Biochemist: The target is a GLPGLI family protein from Winogradskyella, and the binder is a nanobody.

Target sequence: MKLIISLFIFIQSFFVFSQGQVEANDIAHQNWYQSQKIKDSLVVELIKINQNDSTFIATFKVSEKLWDSFVEEQFKLKFPEYESWETRREIYGSQFDMLNYQFMKLYCDLRIATLYDLFEE

Starting nanobody: QLQLVESGGGLVQAGGSLRLSCTASGSTGSAGWFRQGPGKEREFVAVIGSKSGKQYYVDSVKGRFTISRDNAKNTLYLQMNSLKSEDTAVYYCAANSATDTVPILYWGKGTRVTVSS

The two are predicted to dock like this:
């Protein structure tokens, strides 16, 4: 088997792998986006049904702010900041977007479940 | 792991009615319905609380939709009356498990409702 044929097969295998990672990143992005929209719709409804309970509304707004801050800090622990996006991509590779969206979705889904419980009386 | 299976979707003319069902593989906590219309995001429709049985609805369906459940059958219902074209969507059942120690929201695969004008 000629070296040129072996190199061609290797290059084609690399391109197929790269295309698979692009699709995986997009799937993770869409999965997070869906979860975020579900959360947004629950937030709107919880505010509406409790609009005459000023203590609930004040606490809920603080809870939403603290949750967002908590998730941001958790992200920094998992993916330490560096001077540029290029440095992060060099460290975490082409799968960084997928890992980022999977992380964001994990916490978003946890929050959704806790918000869903607030419809209890 | 809780499994949820929706049924009862279909094609209906505006002004008509449909009843959706969601059968759970086990006891549920809070349970409800979301929907995703064409080109739209999945959004809240209705929920029934596990303890009080209080019912909550998005404003656009109040007075037209009724959520209920039969705990003996592990089944959640959505009675949809006076249907409008804007009610066209895939409807998803969502529930907490009554037995989970951590909050997890489980989802069905959805049932399609098409309202023709």
């Amino acid at each position: 088997m000629k070296l040129i044929i072996s190199l061609f097969i290797f290059i084609q295998s690399f391109f197929v792998f790269s295309q698979g990672q692009v699709e995986a990143n997009d799937i993770a992005h869409q999965n997070w986006y869906q979860s975020q929209k579900i959360k947004d719709s629950l937030v709107v409804e919880l505010i509406k049904i409790n609009q005459n309970d000023s203590t609930f509304i004040a606490t809920f707004k603080v809870s939403e702010k603290l949750w967002d801050s908590f998730v941001e800090e958790q992200f920094k622990l998992k993916f330490p900041e560096y001077e540029s996006w290029e440095t992060r991509r060099e460290i975490y590779g082409s799968q960084f977007d997928m890992l980022n969206y999977q992380f964001m979705k994990l916490y978003c889904d946890l929050r959704i479940a806790t918000l869903y419980d607030l419809f209890e009386e | 792991q809780l499994q949820l299976v929706e049924s009862g979707g279909g094609l209906v003319q505006a002004g008509g009615s449909l009843r959706l069902s969601c059968t759970a593989s086990g006891s549920t906590g809070s349970a409800g319905w979301f929907r995703q219309g064409p080109g739209k995001e999945r959004e809240f429709v209705a929920v029934i609380g596990s303890k009080s049985g209080k019912q909550y609805y998005v404003d656009s369906v109040k007075g037209r939709f009724t959520i209920s459940r039969d705990n003996a059958k592990n089944t959640l219902y959505l009675q949809m009356n006076s249907l409008k074209s804007e009610d066209t969507a895939v409807y998803y059942c969502a529930a907490n498990s009554a037995t989970d120690t951590v909050p997890i929201l489980y989802w069905g695969k959805g049932t399609r409702v098409t309202v023709s004008s």

Where is the site?

Structural biologist: It spans two helical stretches of the target, Tyr33 to Ile49 and Ile112 to Asp117, and the tail of Phe119, Glu120 and Glu121. Numbering is sequential along each chain, not by an antibody scheme. Structures and outcomes alike are computed, so every ranking reflects a prediction rather than a measurement. Each mutant is compared with the template, the best design so far.

Biochemist: What does p.Ser30Asn do to the nanobody?

Structural biologist: It ranks better and becomes the template. Ser30 rests against target Tyr116 and hydrogen-bonds to Glu120. Asn30 keeps the Tyr116 contact but bonds instead to the target backbone at Tyr116 and Asp117, which its longer amide probably reaches more easily. Binder Lys51 and Pro103 also gain contact with target Glu120 and Asp117, respectively.

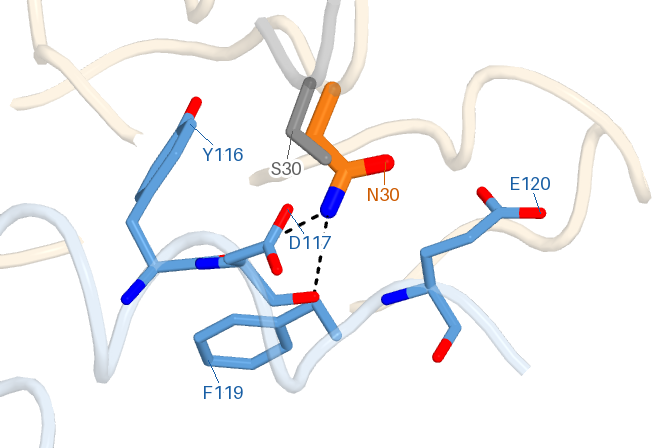
The p.Ser30Asn swap, with the old side chain gray, the new one orange, and target Tyr116, Asp117, Phe119 and Glu120 blue. The close-ups each come from a single predicted structure, whose polar contacts are dashed; the text goes by what most predictions agree on, which may be fewer bonds.

Biochemist: What about p.Gly32Tyr with p.Lys54Ser?

Structural biologist: That mutant ranks far worse. In the template, Gly32 hydrogen-bonds through its backbone to target Tyr116, and Lys54 lies against target Glu121. The mutant cannot be placed reliably, so crowding by the new ring is only a guess.

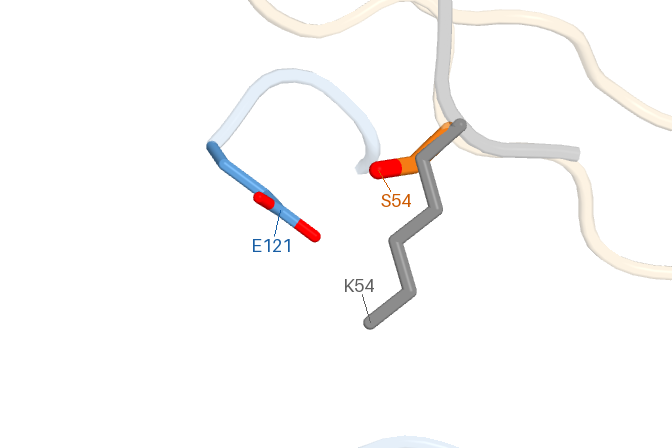
The p.Lys54Ser swap, laid onto the template's pose, with target Glu121.

Biochemist: And p.Val47Ile with p.Gly49Glu?

Structural biologist: Far worse as well. Binder Val47 sits against target Tyr116 and Phe119, while Gly49 grazes target Glu120. No dependable arrangement emerges for the mutant. A glutamate might be repelled by the acidic tail, but the larger isoleucine could also be responsible.

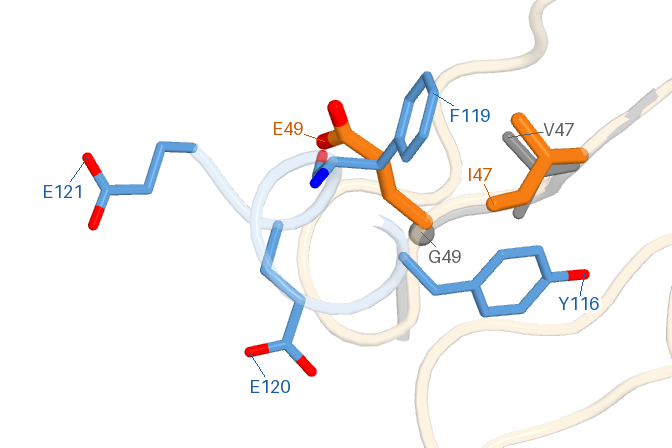
The p.Val47Ile and p.Gly49Glu swaps beside target Tyr116, Phe119, Glu120 and Glu121.

Biochemist: How does p.Gly32Ala fare alone?

Structural biologist: It ranks far worse. Adding just a methyl group where the binder backbone bonds to target Tyr116 leaves the complex uncertain. Glycine's small size or backbone freedom may suit this close approach.

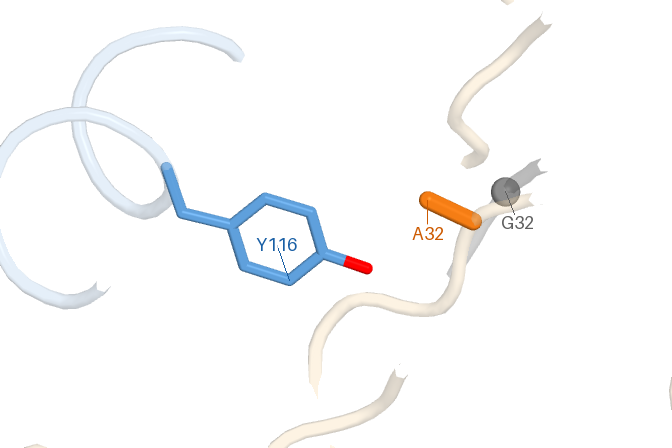
The p.Gly32Ala swap beside target Tyr116.

Biochemist: What happens with p.Gly49Arg and p.Tyr56Arg?

Structural biologist: The pair ranks worse. Binder Tyr56 touches target Ile49 and Phe119 and bonds to the Phe119 backbone; Arg56 keeps only the Ile49 contact. Binder Arg49 merely brushes those target residues, and binder Asn30, Ser50 and Lys51 lose interactions. Neither arginine finds a salt bridge, despite the nearby acids.

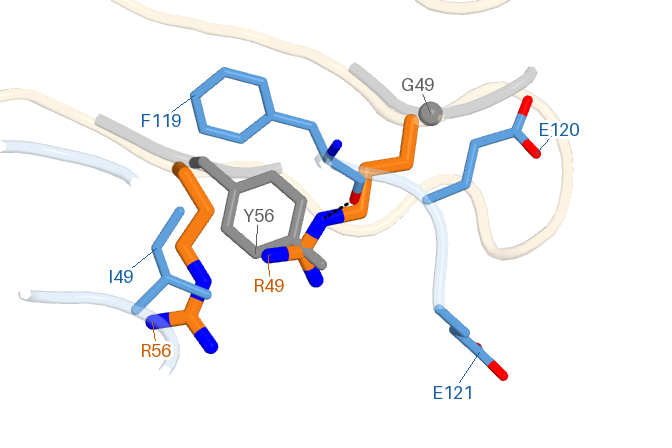
The p.Gly49Arg and p.Tyr56Arg swaps with target Ile49, Phe119, Glu120 and Glu121.

Biochemist: And p.Gly49Ala with p.Ile104Thr?

Structural biologist: This one ranks better, and both swaps enter the template. Ala49 settles against target Glu120, which glycine hardly reaches, while Thr104, like isoleucine, only skims target Ala113. Binder Asn30 gains a hydrogen bond to the target's Phe119 backbone, though binder Ser50 loses its side-chain bond to Glu120. The alanine looks the likelier contributor, but neither swap is tested alone.

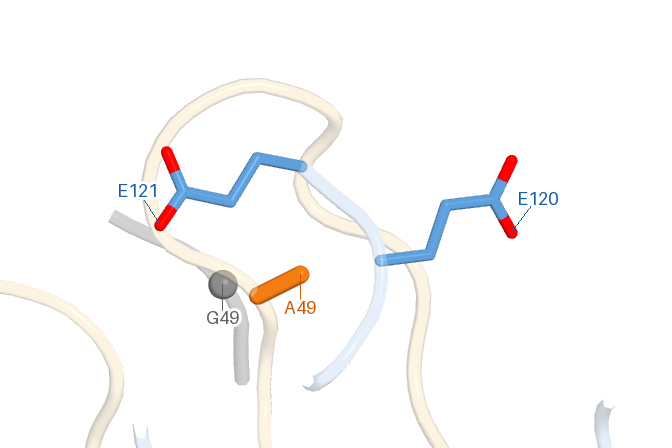
The p.Gly49Ala swap beside target Glu120 and Glu121.

Biochemist: What about p.Ala94Phe with p.Pro103Ile?

Structural biologist: Together they rank far worse. Phe94 keeps alanine's backbone bond to target Tyr116 and adds contact with Ile112 and Tyr116, but binder Phe34 loses its own contact with that tyrosine. Ile103 touches target Ala113 and Asp117 just as proline does. The new ring may disrupt the existing fit around Tyr116.

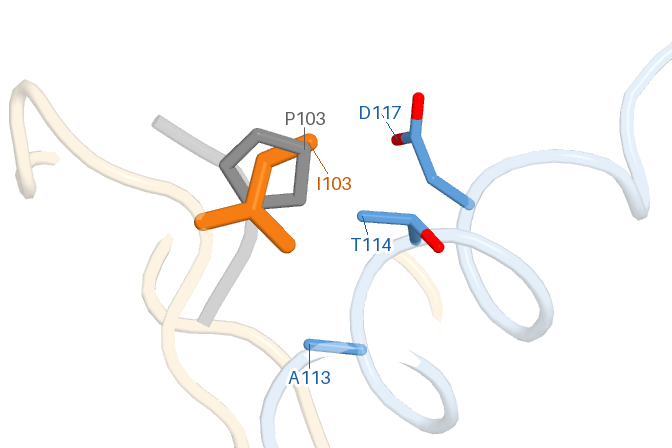
The p.Pro103Ile swap with target Ala113, Thr114 and Asp117.

Biochemist: How about p.Asn96Ala with p.Val102Thr?

Structural biologist: The ranking is about the same, so the template stays. Asn96 only grazes target Ala113, Tyr116 and Asp117, and Ala96 grazes just Tyr116. Neither residue at binder position 102 holds a steady contact. Both positions seem peripheral here.

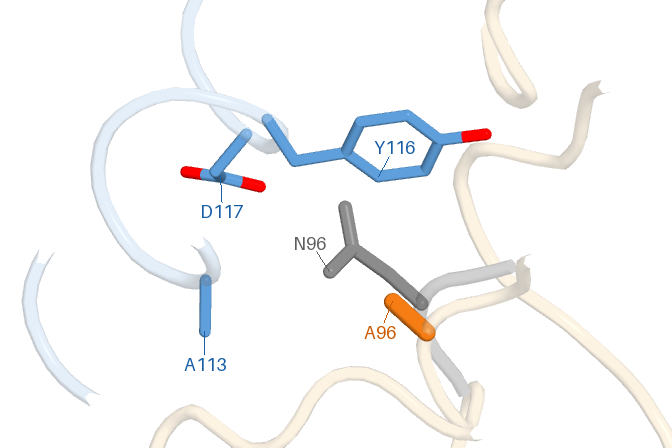
The p.Asn96Ala swap with target Ala113, Tyr116 and Asp117.

Biochemist: And p.Val47Lys with p.Leu105Phe?

Structural biologist: That ranks far worse. Binder Val47 and Leu105 both lie against target Tyr116, also meeting Phe119 and Ala113, respectively. The mutant has no trustworthy placement. Charge or extra bulk in this largely nonpolar patch could explain it.

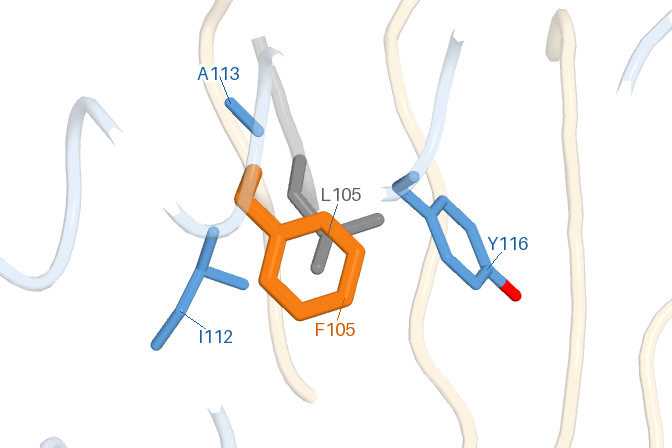
The p.Leu105Phe swap with target Ile112, Ala113 and Tyr116.

Biochemist: What comes of p.Ala31Gly with p.Ala94His?

Structural biologist: It ranks far worse. Gly31 turns alanine's faint touch on target Tyr116 into a backbone hydrogen bond, and His94 adds packing and a side-chain bond to the same tyrosine. However, binder Phe34 loses contact with target Tyr116, and binder Phe44 with target Phe119. Extra hydrogen bonds apparently do not make up for that aromatic packing.

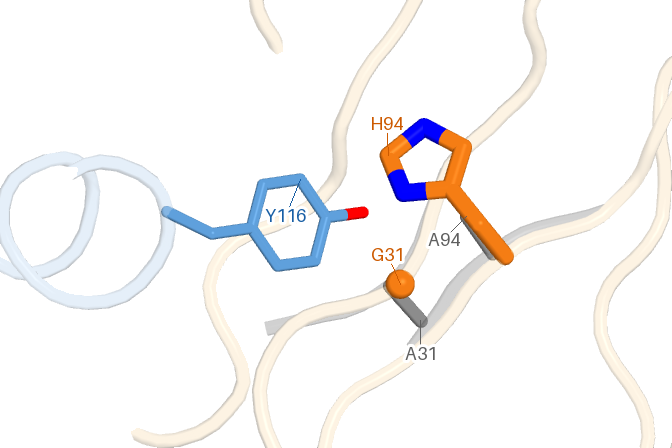
The p.Ala31Gly and p.Ala94His swaps beside target Tyr116.

Biochemist: And p.Asn30Asp with p.Ala94Gly?

Structural biologist: Again, far worse. The template's Asn30 bonds to the target backbone at Tyr116 and Phe119, and its Ala94 backbone bonds to Tyr116. The mutant's contacts are too uncertain to read. Aspartate lacks the amide's hydrogen donor and brings negative charge near acids, while glycine may loosen the strand; either could matter.

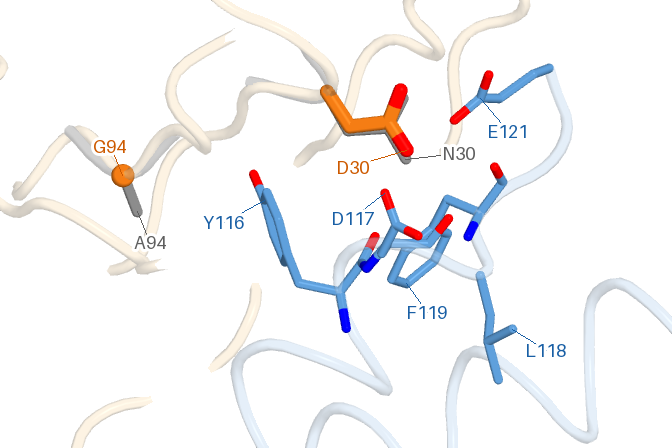
The p.Asn30Asp and p.Ala94Gly swaps, laid onto the template's pose, with target Tyr116, Asp117, Leu118, Phe119 and Glu121.

Biochemist: What about p.Ala49Tyr with p.Ser52Lys?

Structural biologist: The mutant ranks better and becomes the template. Where Ala49 meets only target Glu120, Tyr49 spreads across Phe119, Glu120 and Glu121. Ser52 bonds to the target's Glu120 backbone, whereas Lys52 lies against Glu121 and bonds to it through its own backbone, as binder Gly53 and Lys54 now do too. Binder Tyr56 leaves target Phe119 and bonds to Glu45. Fuller coverage of the tail plausibly helps, though the swaps cannot be separated.

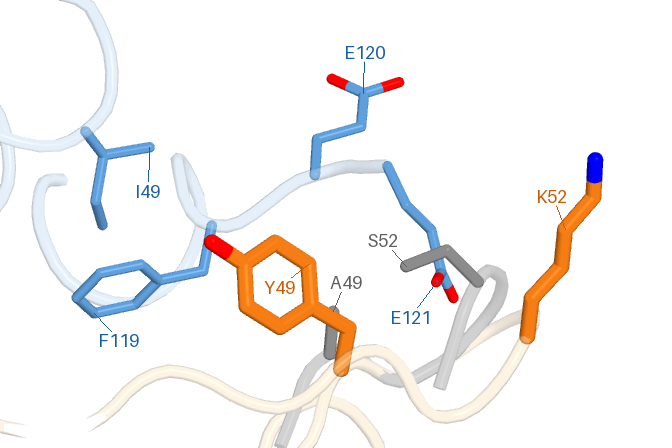
The p.Ala49Tyr and p.Ser52Lys swaps with target Ile49, Phe119, Glu120 and Glu121.

Biochemist: How do p.Tyr49Asn and p.Tyr56Ile fare together?

Structural biologist: They rank far worse. Of the tail contacts, Asn49 retains only target Glu120. Ile56 touches target Ile49 and Phe119 but lacks tyrosine's hydrogen bond and packing with Glu45, which binder Val58 also stops touching. The smaller side chains probably leave too much surface uncovered.

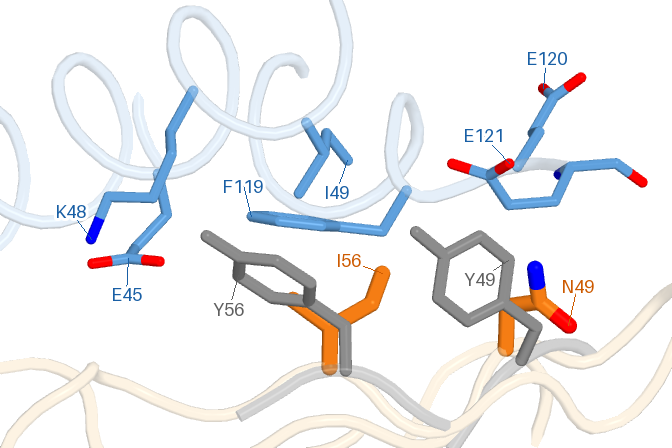
The p.Tyr49Asn and p.Tyr56Ile swaps with target Glu45, Lys48, Ile49, Phe119, Glu120 and Glu121.

Biochemist: And p.Gly32Arg alone?

Structural biologist: It ranks far worse. Glycine's backbone bonds to target Tyr116, but with arginine no convincing complex appears. A long, charged side chain is presumably hard to accommodate there.

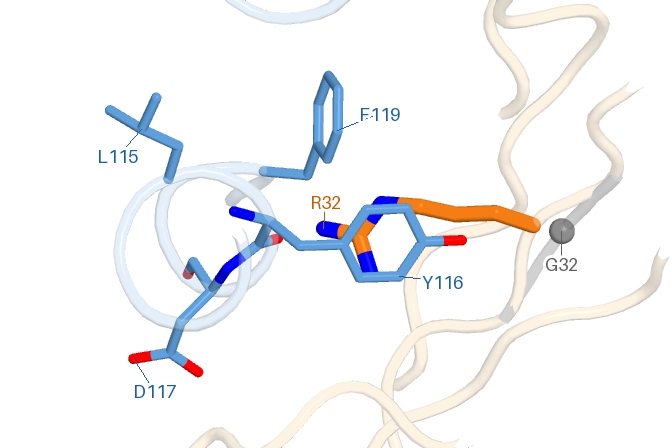
The p.Gly32Arg swap, laid onto the template's pose, with target Leu115, Tyr116, Asp117 and Phe119.

Biochemist: What about p.Ala31Val with p.Lys51Asn?

Structural biologist: This pair ranks worse. Val31, like alanine, scarcely meets target Tyr116. Lys51 rests against target Glu121 and bonds to it through the backbone, while Asn51 only brushes it. Losing a long, positive side chain beside that acid is the likelier cause.

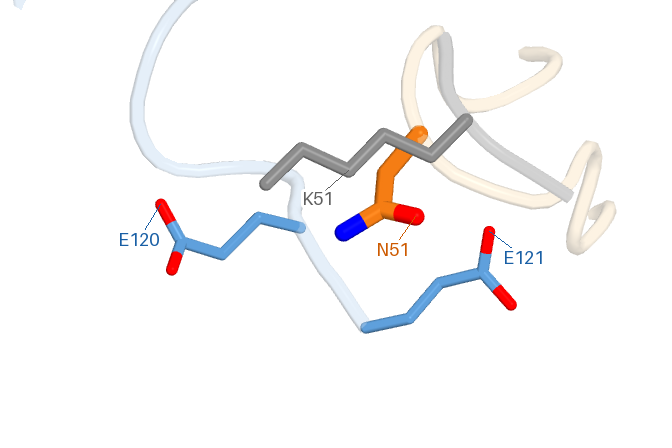
The p.Lys51Asn swap beside target Glu120 and Glu121.

Biochemist: And p.Gly32Ser with p.Tyr49Ile?

Structural biologist: It ranks worse. Ser32 keeps the backbone bond to target Tyr116 and adds packing and a side-chain bond, so a small residue can fit here. Ile49 reaches the same tail residues as tyrosine. Yet binder Phe34 loses target Ile38, and binder Asn30 changes its bonding to Tyr116 and stops lying against Phe119. Either swap might cause those shifts.

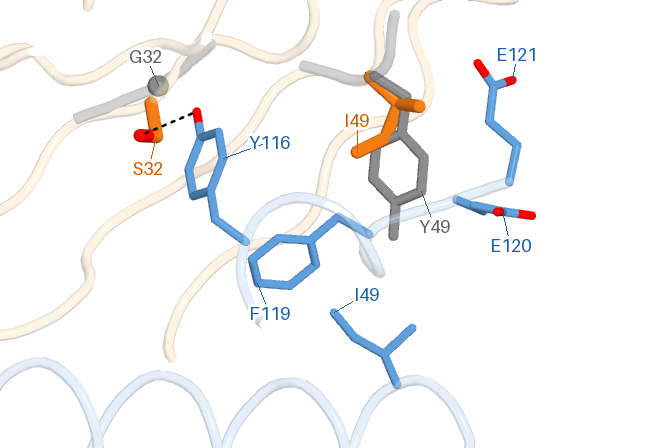
The p.Gly32Ser and p.Tyr49Ile swaps with target Ile49, Tyr116, Phe119, Glu120 and Glu121.

Biochemist: Which design is best overall?

Structural biologist: The template carrying p.Ser30Asn, p.Gly49Tyr, p.Ser52Lys and p.Ile104Thr. It ranks far better than the start, and its interface is predicted with confidence.

Its sequence: QLQLVESGGGLVQAGGSLRLSCTASGSTGNAGWFRQGPGKEREFVAVIYSKKGKQYYVDSVKGRFTISRDNAKNTLYLQMNSLKSEDTAVYYCAANSATDTVPTLYWGKGTRVTVSS

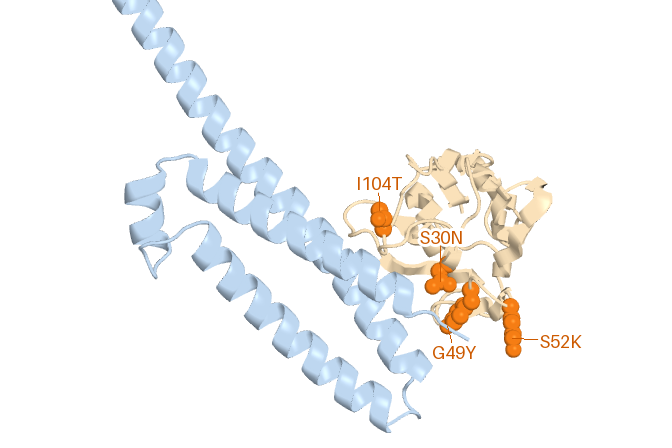
The whole final complex, with the target pale blue, the binder pale orange, and side chains that differ from the start as orange spheres.

Biochemist: So what does this target want from a binder?

Structural biologist: The predictions favor a hydrophobic core of binder Phe34, Phe44, Val47, Leu105 and Trp107 over target Ile38, Leu42, Tyr116 and Phe119. Near Tyr116, they favor glycine at binder position 32, a neutral amide at 30 and probably alanine at 94.

Along the acidic tail, they favor binder Tyr49, Lys51 and Lys52, with the loop's backbone bonding to target Glu121. Binder Tyr56 supplies a ring and hydroxyl for target Ile49 and Glu45, and binder Asp59 forms a salt bridge with target Lys48.

They disfavor replacing binder Gly32 and, on the less certain evidence of paired swaps, acids at 30 or 49, large rings at 94, and replacing Val47 or Tyr56. New contacts that come at the expense of the aromatic core are expected to be a poor trade.